Researcher: A tyrosine sits on a strand of the target, cytidine deaminase, in a site bordered by helices and charged loops. The binder is an antibody Fv with heavy (HC) and light (LC) chains, each numbered sequentially.

Target: MDNIWNDLYNAAKRVQNGREISPFIEAGGVSAALLTKSGNIYVGVCIDTACSLGMCAERNAIANMITNGESKIDKLVALMPNGKTGMPCGACRELMMQLDKESGEIEILLDIESQKTVRLKELVPEWWGNERFE

Starting design: VH: QVQLQESGPGLVKPSETLSLTCAVSGYSISSFNKLGWIRQPPGKGLEWIGSINAQGITSYNPSLKSRVTISVDTSKNQFSLKLSSVTAADTAVYYCAGQLQGGPHDENWGQGTLVTVSS VL: QSVLTQPPSVSAAPGQKVTISCSGSSSLSSRYVVSWYQQLPGTAPKRLIYDDSKRLSGIPDRFSGSKSGTSATLGITGLQTGDEADYYCGTFDTSLGWVFGGGTKLEIK

The two are predicted to dock like this:
């Protein structure tokens, strides 16, 4: 239990490298790692752009997961530039909820030292899409 | 065509270290999302030993964790298993296996190699 | 002791249907997903089913998987003599890593 949250945290931290890509693009200040129900880890970093073309770290990690033929997330960590955990934005929450009928049970790390978590369903109360899975 | 092939000594003395190598051909080892070792004692079931993923994270069966090391040598396109302090209970067929990026549910297994632990 | 329990053996005649159960212990997450493997005599195992019910490419549709609560089932219809093998369920657990069931020998008589 404790080792998997540390593994995810460290995976996200290893790819966290905020840098300028071009005068239009910064990337890597926020990172994310996810664990799939099959036990695989995928990582992603944020891309911040002029003209609002950016992509959150969580969505980049999910794109990696989907590219690799998986769609079921068990656990998620996102790291802010200050090294603390952060909550996914509304767009990331929506993408995760749409991935799988059990996505509401995804655990999201609140704090690495205490390993307290929150479930995605608690962040998206009365989610509009529940009946579409039926 | 991906091929995985185990190699190493077929006989290991008790208390010594079992050491196996899995040679990967057909793809660069860097194209794998996960690499692992599984064993099967003669006439018995499968037991997962451990794995290493593309981020370099190792995961080991808790019953073996204190004795097991899995590592990758990208320059030789190989990965390895070391199991220390072996006993007769470690006699088994040892398989290596790998999951390519893009298809993590479809595994490629080696043919297996029998390792006997005996005086 | 395996956290996934399977019957030691099942048998059926050619052309019939068989089911193989796999029961997860209460220590597994209630959200675990199951894979199924076939091991033909003298060969390495091959994954047939992942995510409880999804077949890998090339696996005939007479192999099916389902899961209800903590119990998973592999179904094989239209049994052929080439289906005689050992069958294993498997799952990932965050504490144990990958775990296999004890295996079920399918005999075709």
């Amino acid at each position: 239990m404790d080792n998997i949250w540390n593994d995810l945290y460290n995976a996200a931290k290893r790819v966290q490298n905020g840098r300028e890509i071009s005068p239009f693009i910064e990337a890597g200040g926020v990172s994310a790692a996810l664990l799939t129900k099959s036990g695989n880890i995928y990582v992603g970093v944020c891309i911040d752009t002029a003209c609002s073309l950016g992509m959150c770290a969580e969505r980049n990690a999910i794109a990696n997961m989907i590219t690799n033929g998986e769609s079921k997330i068990d656990k998620l960590v996102a790291l802010m530039p200050n090294g603390k955990t952060g909550m996914p934005c509304g767009a990331c929450r929506e993408l995760m909820m749409q991935l799988d009928k059990e996505s509401g049970e995804i655990e999201i790390l609140l704090d690495i030292e205490s390993q307290k978590t929150v479930r995605l369903k608690e962040l998206v109360p009365e989610w509009w899409g529940n009946e579409r899975f039926e | 065509q991906v091929q995985l092939q185990e190699s190493g000594p077929g006989l290991v003395k008790p208390s010594e270290t079992l050491s196996l190598t899995c040679a990967v051909s057909g793809y660069s080892i860097s194209s794998f999302n996960k690499l692992g070792w599984i064993r099967q004692p003669p006439g018995k079931g499968l037991e997962w030993i451990g794995s290493i993923n593309a981020q370099g994270i190792t995961s080991y069966n808790p019953s073996l964790k204190s004795r097991v090391t899995i590592s990758v040598d990208t320059s030789k396109n190989q990965f390895s298993l070391k199991l220390s302090s072996v006993t007769a209970a470690d006699t088994a067929v040892y398989y290596c296996a790998g999951q390519l990026q893009g298809g993590p549910h479809d595994e490629n297994w080696g043919q297996g190699t029998l390792v006997t632990v005996s005086s | 002791q395996s956290v996934l329990t399977q019957p030691p053996s099942v048998s059926a005649a050619p052309g019939q249907k068989v089911t193989i159960s796999c029961s997860g212990s209460s220590s597994l997450s209630s959200r675990y997903v199951v894979s199924w493997y076939q091991q033909l005599p003298g060969t390495a195992p091959k994954r047939l089913i992942y995510d409880d019910s999804k077949r890998l490419s090339g696996i005939p549709d007479r192999f099916s998987g389902s899961k209800s609560g903590t119990s998973a089932t592999l179904g094989i219809t239209g049994l052929q003599t080439g289906d005689e093998a050992d069958y294993y369920c498997g799952t990932f657990d965050t504490s144990l890593g990958w775990v296999f069931g004890g295996g079920t020998k399918l005999e075709i008589k």

What do HC N33L and LC D51E do together?

Modeller: They are predicted to improve binding. Every structure and outcome here is computed, with no binding measured. In CDR-H1, leucine trades a hydrogen bond to that tyrosine, target Y42, for packing against it. In CDR-L2, the longer glutamate keeps contact with target K72 and adds hydrogen bonds to S71 and the K72 backbone, despite approaching the like-charged E70. Either substitution could be responsible, and both enter the running best.

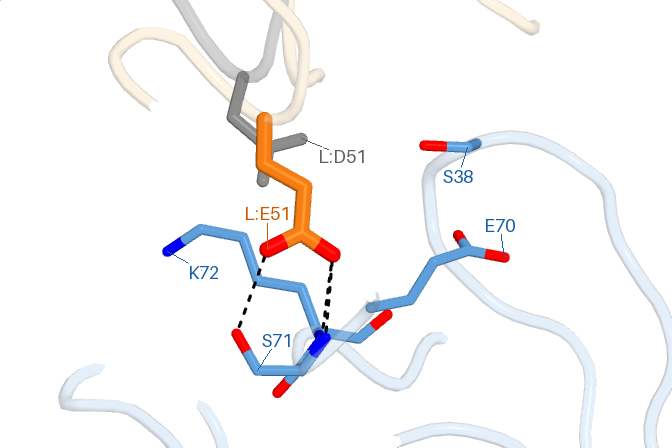
LC D51E beside target E70, S71 and K72, with the old side chain gray, the new one orange and target residues blue. Only one of the repeated predictions is pictured each time, with dashes for its possible hydrogen bonds; the text follows the consensus of the predictions, so the two can differ.

Researcher: What about adding HC Q55L and HC G103Q?

Modeller: This mutant comes out ahead in the prediction, and both substitutions carry forward. HC L55, in CDR-H2, lies against target I41 as glutamine does, and gains a backbone hydrogen bond to target R14. Leucine plausibly suits the nonpolar isoleucine better. HC Q103 only grazes target N68, much like glycine, but neighbouring HC P104 settles against target N68, G69 and E70. The contributions cannot be separated here.

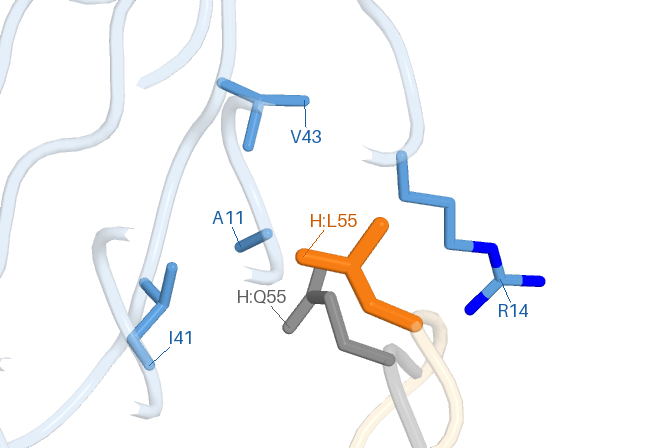
HC Q55L near target A11, R14, I41 and V43.

Researcher: And HC G102A with LC T94V?

Modeller: Predicted binding is weaker. In CDR-H3, alanine loses glycine's backbone hydrogen bond to target N68, perhaps because the loop needs glycine's flexibility. In CDR-L3, valine retains target K75 and also reaches I4. The lost bond is a plausible cause, though neither substitution appears alone.

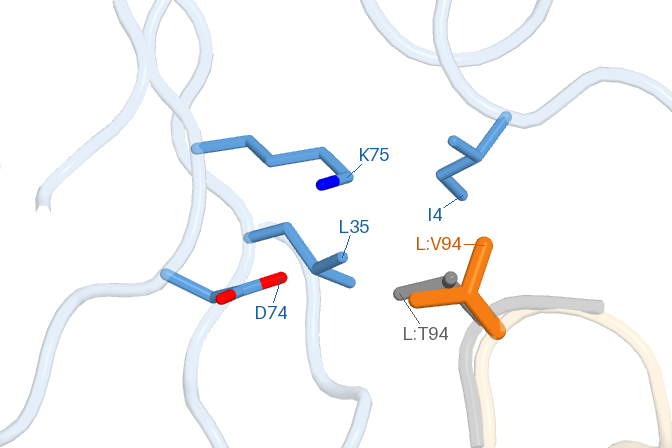
LC T94V near target I4 and K75.

Researcher: How do the aromatics HC L33F and HC L55Y fare?

Modeller: They fall far behind in the prediction. Phenylalanine keeps leucine's contacts with target N40 and Y42, while tyrosine keeps target R14 and I41 and adds V43. Farther away, LC T94 leaves target K75 and LC R31 changes partners. The rings may shift the whole fit, but the local contacts do not explain so large a drop.

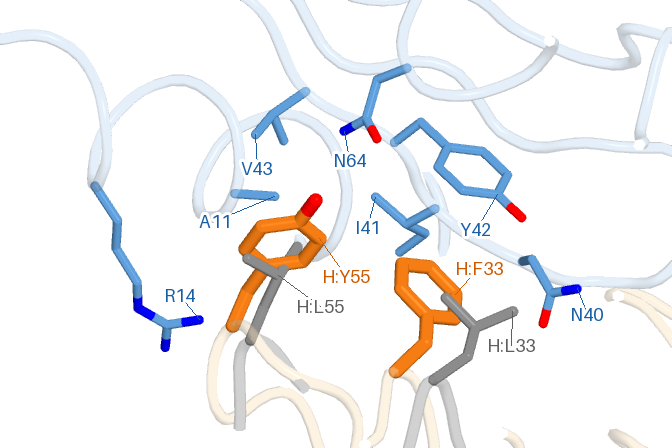
HC L33F and HC L55Y with target R14, N40, I41, Y42 and V43.

Researcher: What does HC L55N do alone?

Modeller: It is predicted to impair binding. The backbone hydrogen bond to target R14 survives, but the packing against target I41 disappears. This suggests that leucine's nonpolar side chain contributes something a polar amide cannot.

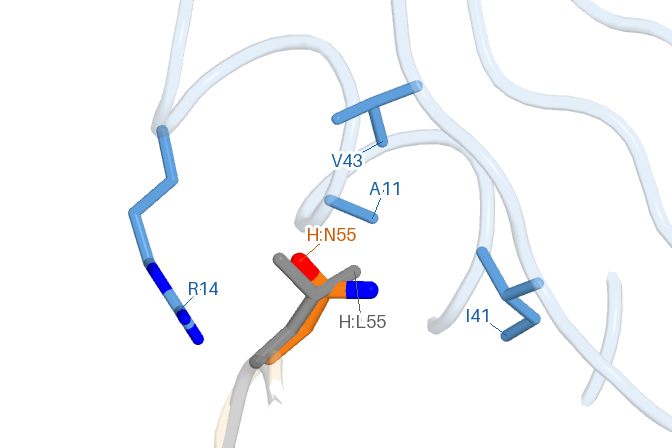
HC L55N beside target R14 and I41.

Researcher: And HC L55I together with HC I57N?

Modeller: That mutant is less likely to bind, by the model. HC I55 keeps the backbone bond and rests against target R14, I41 and V43, while HC N57 gives up most of isoleucine's contact with target D7. The loss at HC 57 may be the cost, or isoleucine's branching may fit HC 55 poorly despite its wider contact.

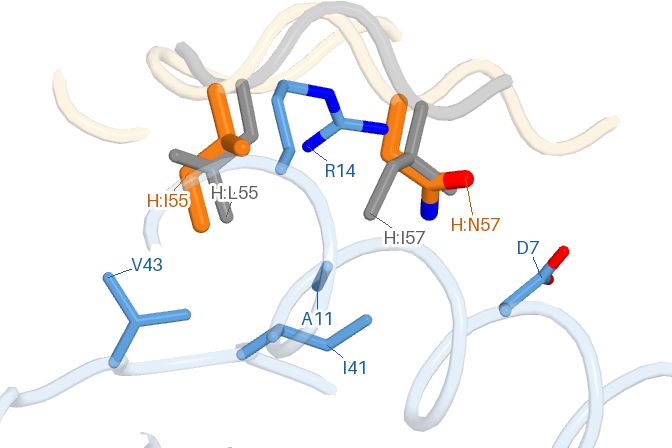
HC L55I and HC I57N near target D7, R14, I41 and V43.

Researcher: What if HC L33N and HC L55Q restore the starting residues?

Modeller: The reversal is predicted to be harmful. Asparagine only brushes target N40 and Y42, and glutamine keeps the backbone bond to target R14 without packing on I41. A new hydrogen bond from HC Q99 to target N40 apparently fails to compensate. This supports the leucines as a pair.

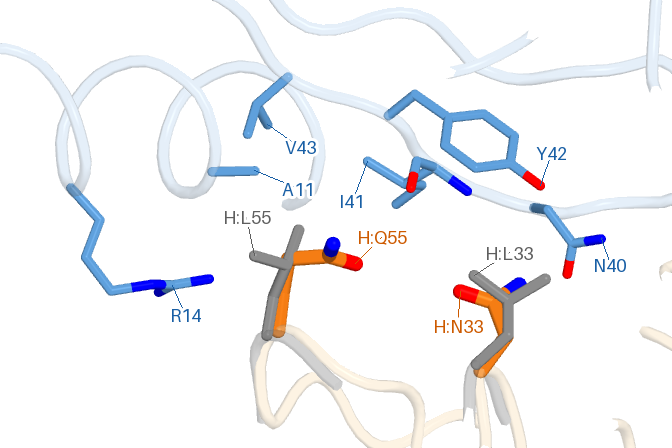
HC L33N and HC L55Q with target R14, N40, I41 and Y42.

Researcher: How about HC L33V with LC E51P?

Modeller: Predicted binding is much weaker. The shorter valine still meets target Y42 but no longer reaches N40. Proline stays against target K72, yet lacks a negative charge to complement the lysine and constrains the backbone. Either substitution could account for the drop.

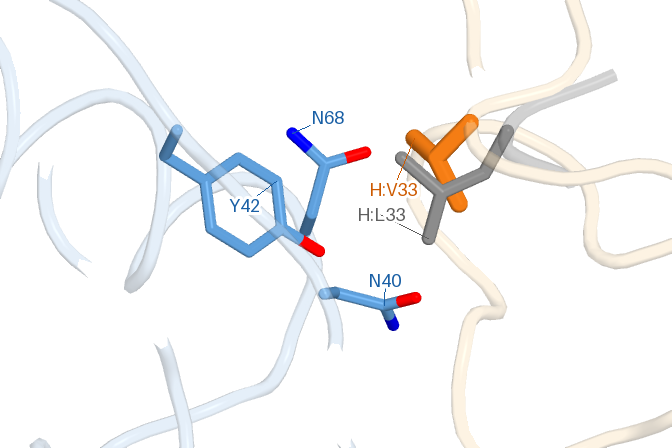
HC L33V beside target N40 and Y42.

Researcher: What happens with HC L33H and LC F92Y?

Modeller: The pair comes out behind in the prediction. Histidine still touches target N40 and Y42, and tyrosine still covers target L35, S38 and G39, so the contacts offer no explanation. Both substitutions add polar groups, which may be costly to bury.

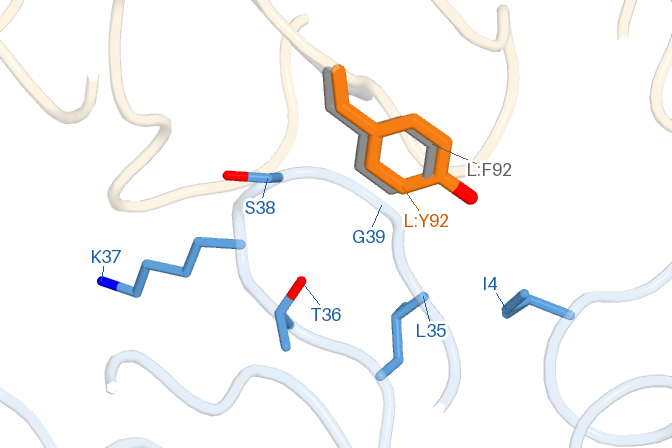
LC F92Y near target L35, S38 and G39.

Researcher: And LC R31N, in CDR-L1?

Modeller: It is predicted to be harmless, about level with the running best, which keeps arginine. A backbone hydrogen bond to target K37, packing against E102 and E105, and a salt bridge to E105 all fade to glancing contact. These interactions seem to add little, perhaps because water competes for them.

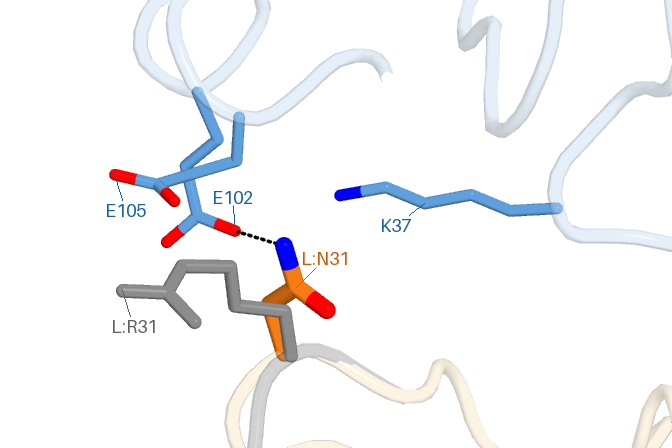
LC R31N with target K37, E102 and E105.

Researcher: What about LC V33G in the same loop?

Modeller: The model makes this mutant far less likely to bind. Valine's packing against target K37 gives way to a hydrogen bond between the backbones, and contacts shift at HC I57 and LC R31. Valine probably supplies nonpolar surface and steadies the loop in a way glycine cannot.

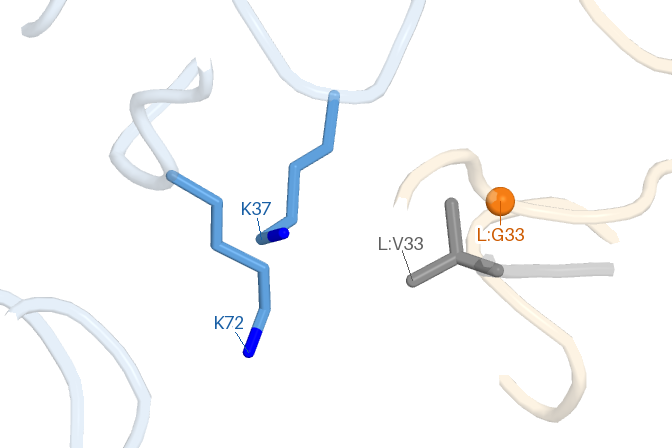
LC V33G near target K37 and K72.

Researcher: And LC E51G?

Modeller: It is predicted to impair binding severely. In the running best, glutamate lies against target K72, whereas glycine has no lasting target contact. Losing both reach and negative charge beside a lysine is a likely reason, and the loop may also loosen.

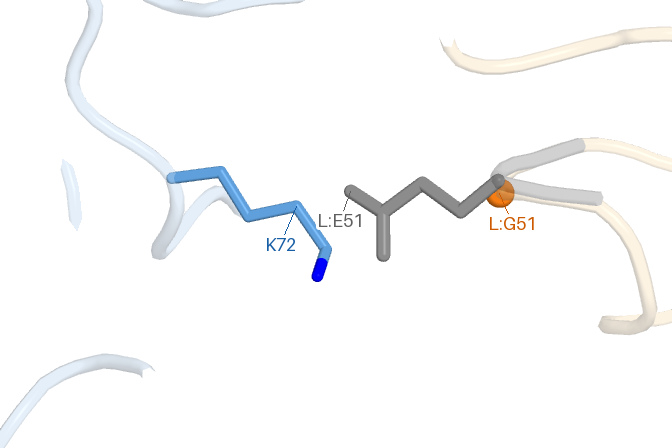
LC E51G beside target K72.

Researcher: How do HC K34T and HC I57F compare with the running best?

Modeller: They come out behind in the prediction. Threonine preserves lysine's hydrogen bond to target N40 but loses the one to the G39 backbone, presumably for lack of length. Phenylalanine contacts target N10, A11 and R14 in place of D7. Either change could carry the penalty.

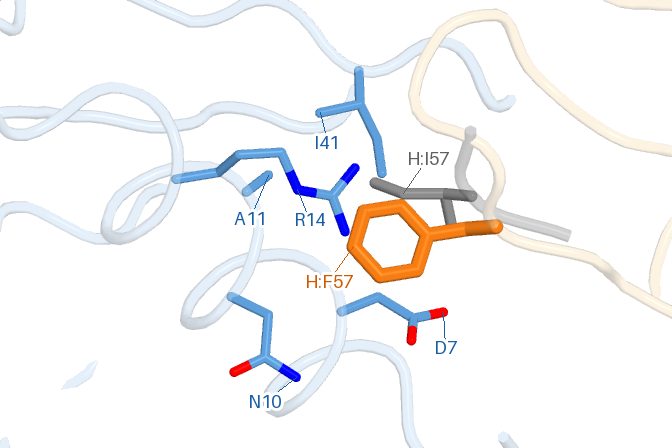
HC I57F among target D7, N10, A11 and R14.

Researcher: What of LC E51W with LC F92L?

Modeller: Together they are predicted to be very harmful. Tryptophan stays against target K72 and hydrogen bonds to S38, but removes the negative charge. Leucine retains target L35 while losing the phenyl ring's contact with S38 and G39. Lost charge, added bulk at LC 51 and reduced coverage at LC 92 may all contribute.

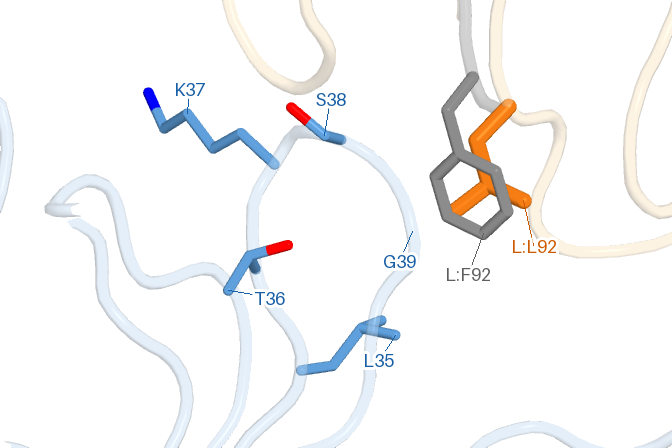
LC F92L near target L35, S38 and G39.

Researcher: What does HC A54Y do?

Modeller: Predicted binding is stronger, and the substitution joins the running best. Alanine at this CDR-H2 position makes no consistent target contact, while tyrosine hydrogen bonds to the backbone of target I41. Its length probably lets it reach an available polar group on the strand.

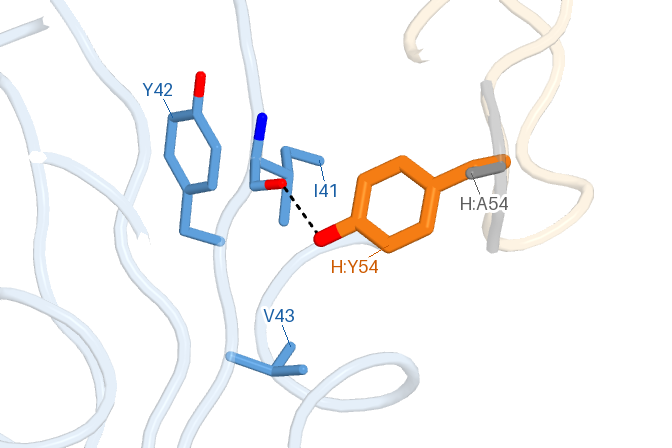
HC A54Y beside target I41, Y42 and V43.

Researcher: Which design is best overall?

Modeller: The one combining HC N33L, A54Y, Q55L and G103Q with LC D51E. Its predicted binding is far stronger than the starting design's, and its interface is modelled with confidence.

Final design: VH: QVQLQESGPGLVKPSETLSLTCAVSGYSISSFLKLGWIRQPPGKGLEWIGSINYLGITSYNPSLKSRVTISVDTSKNQFSLKLSSVTAADTAVYYCAGQLQGQPHDENWGQGTLVTVSS VL: QSVLTQPPSVSAAPGQKVTISCSGSSSLSSRYVVSWYQQLPGTAPKRLIYEDSKRLSGIPDRFSGSKSGTSATLGITGLQTGDEADYYCGTFDTSLGWVFGGGTKLEIK

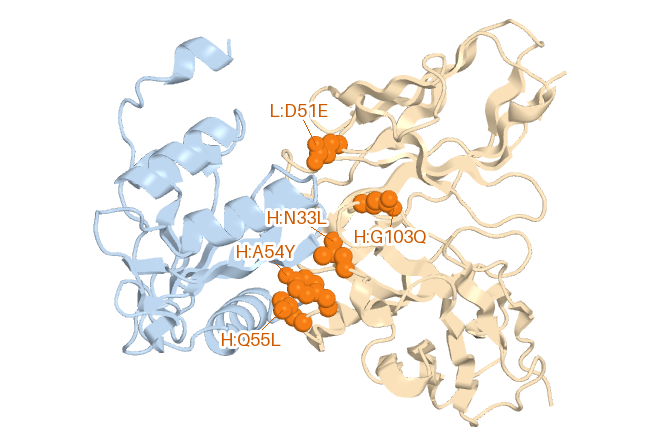
The final complex, with the target pale blue, the binder pale orange and side chains that differ from the start as orange spheres.

Researcher: What does this target want from a binder?

Modeller: Along the target strand from G39 to V43, the predictions favor medium-sized nonpolar side chains alongside longer ones that hydrogen bond to the backbone. That means leucines at HC 33 and 55, against target Y42 and I41, with tyrosine at HC 54 and lysine at HC 34. At the target's loop lysines, they favor LC V33 against K37 and the acidic LC E51 against K72. They also favor keeping HC I57, HC G102 and LC F92, although the evidence for these, as for HC 33 and 34, comes only from paired substitutions. LC 31 tolerates asparagine despite losing its salt bridge.

The predictions argue against glycine at LC 33 or 51 and asparagine at HC 55. Less certainly, they disfavor aromatic rings in place of the HC leucines, and proline or tryptophan at LC 51.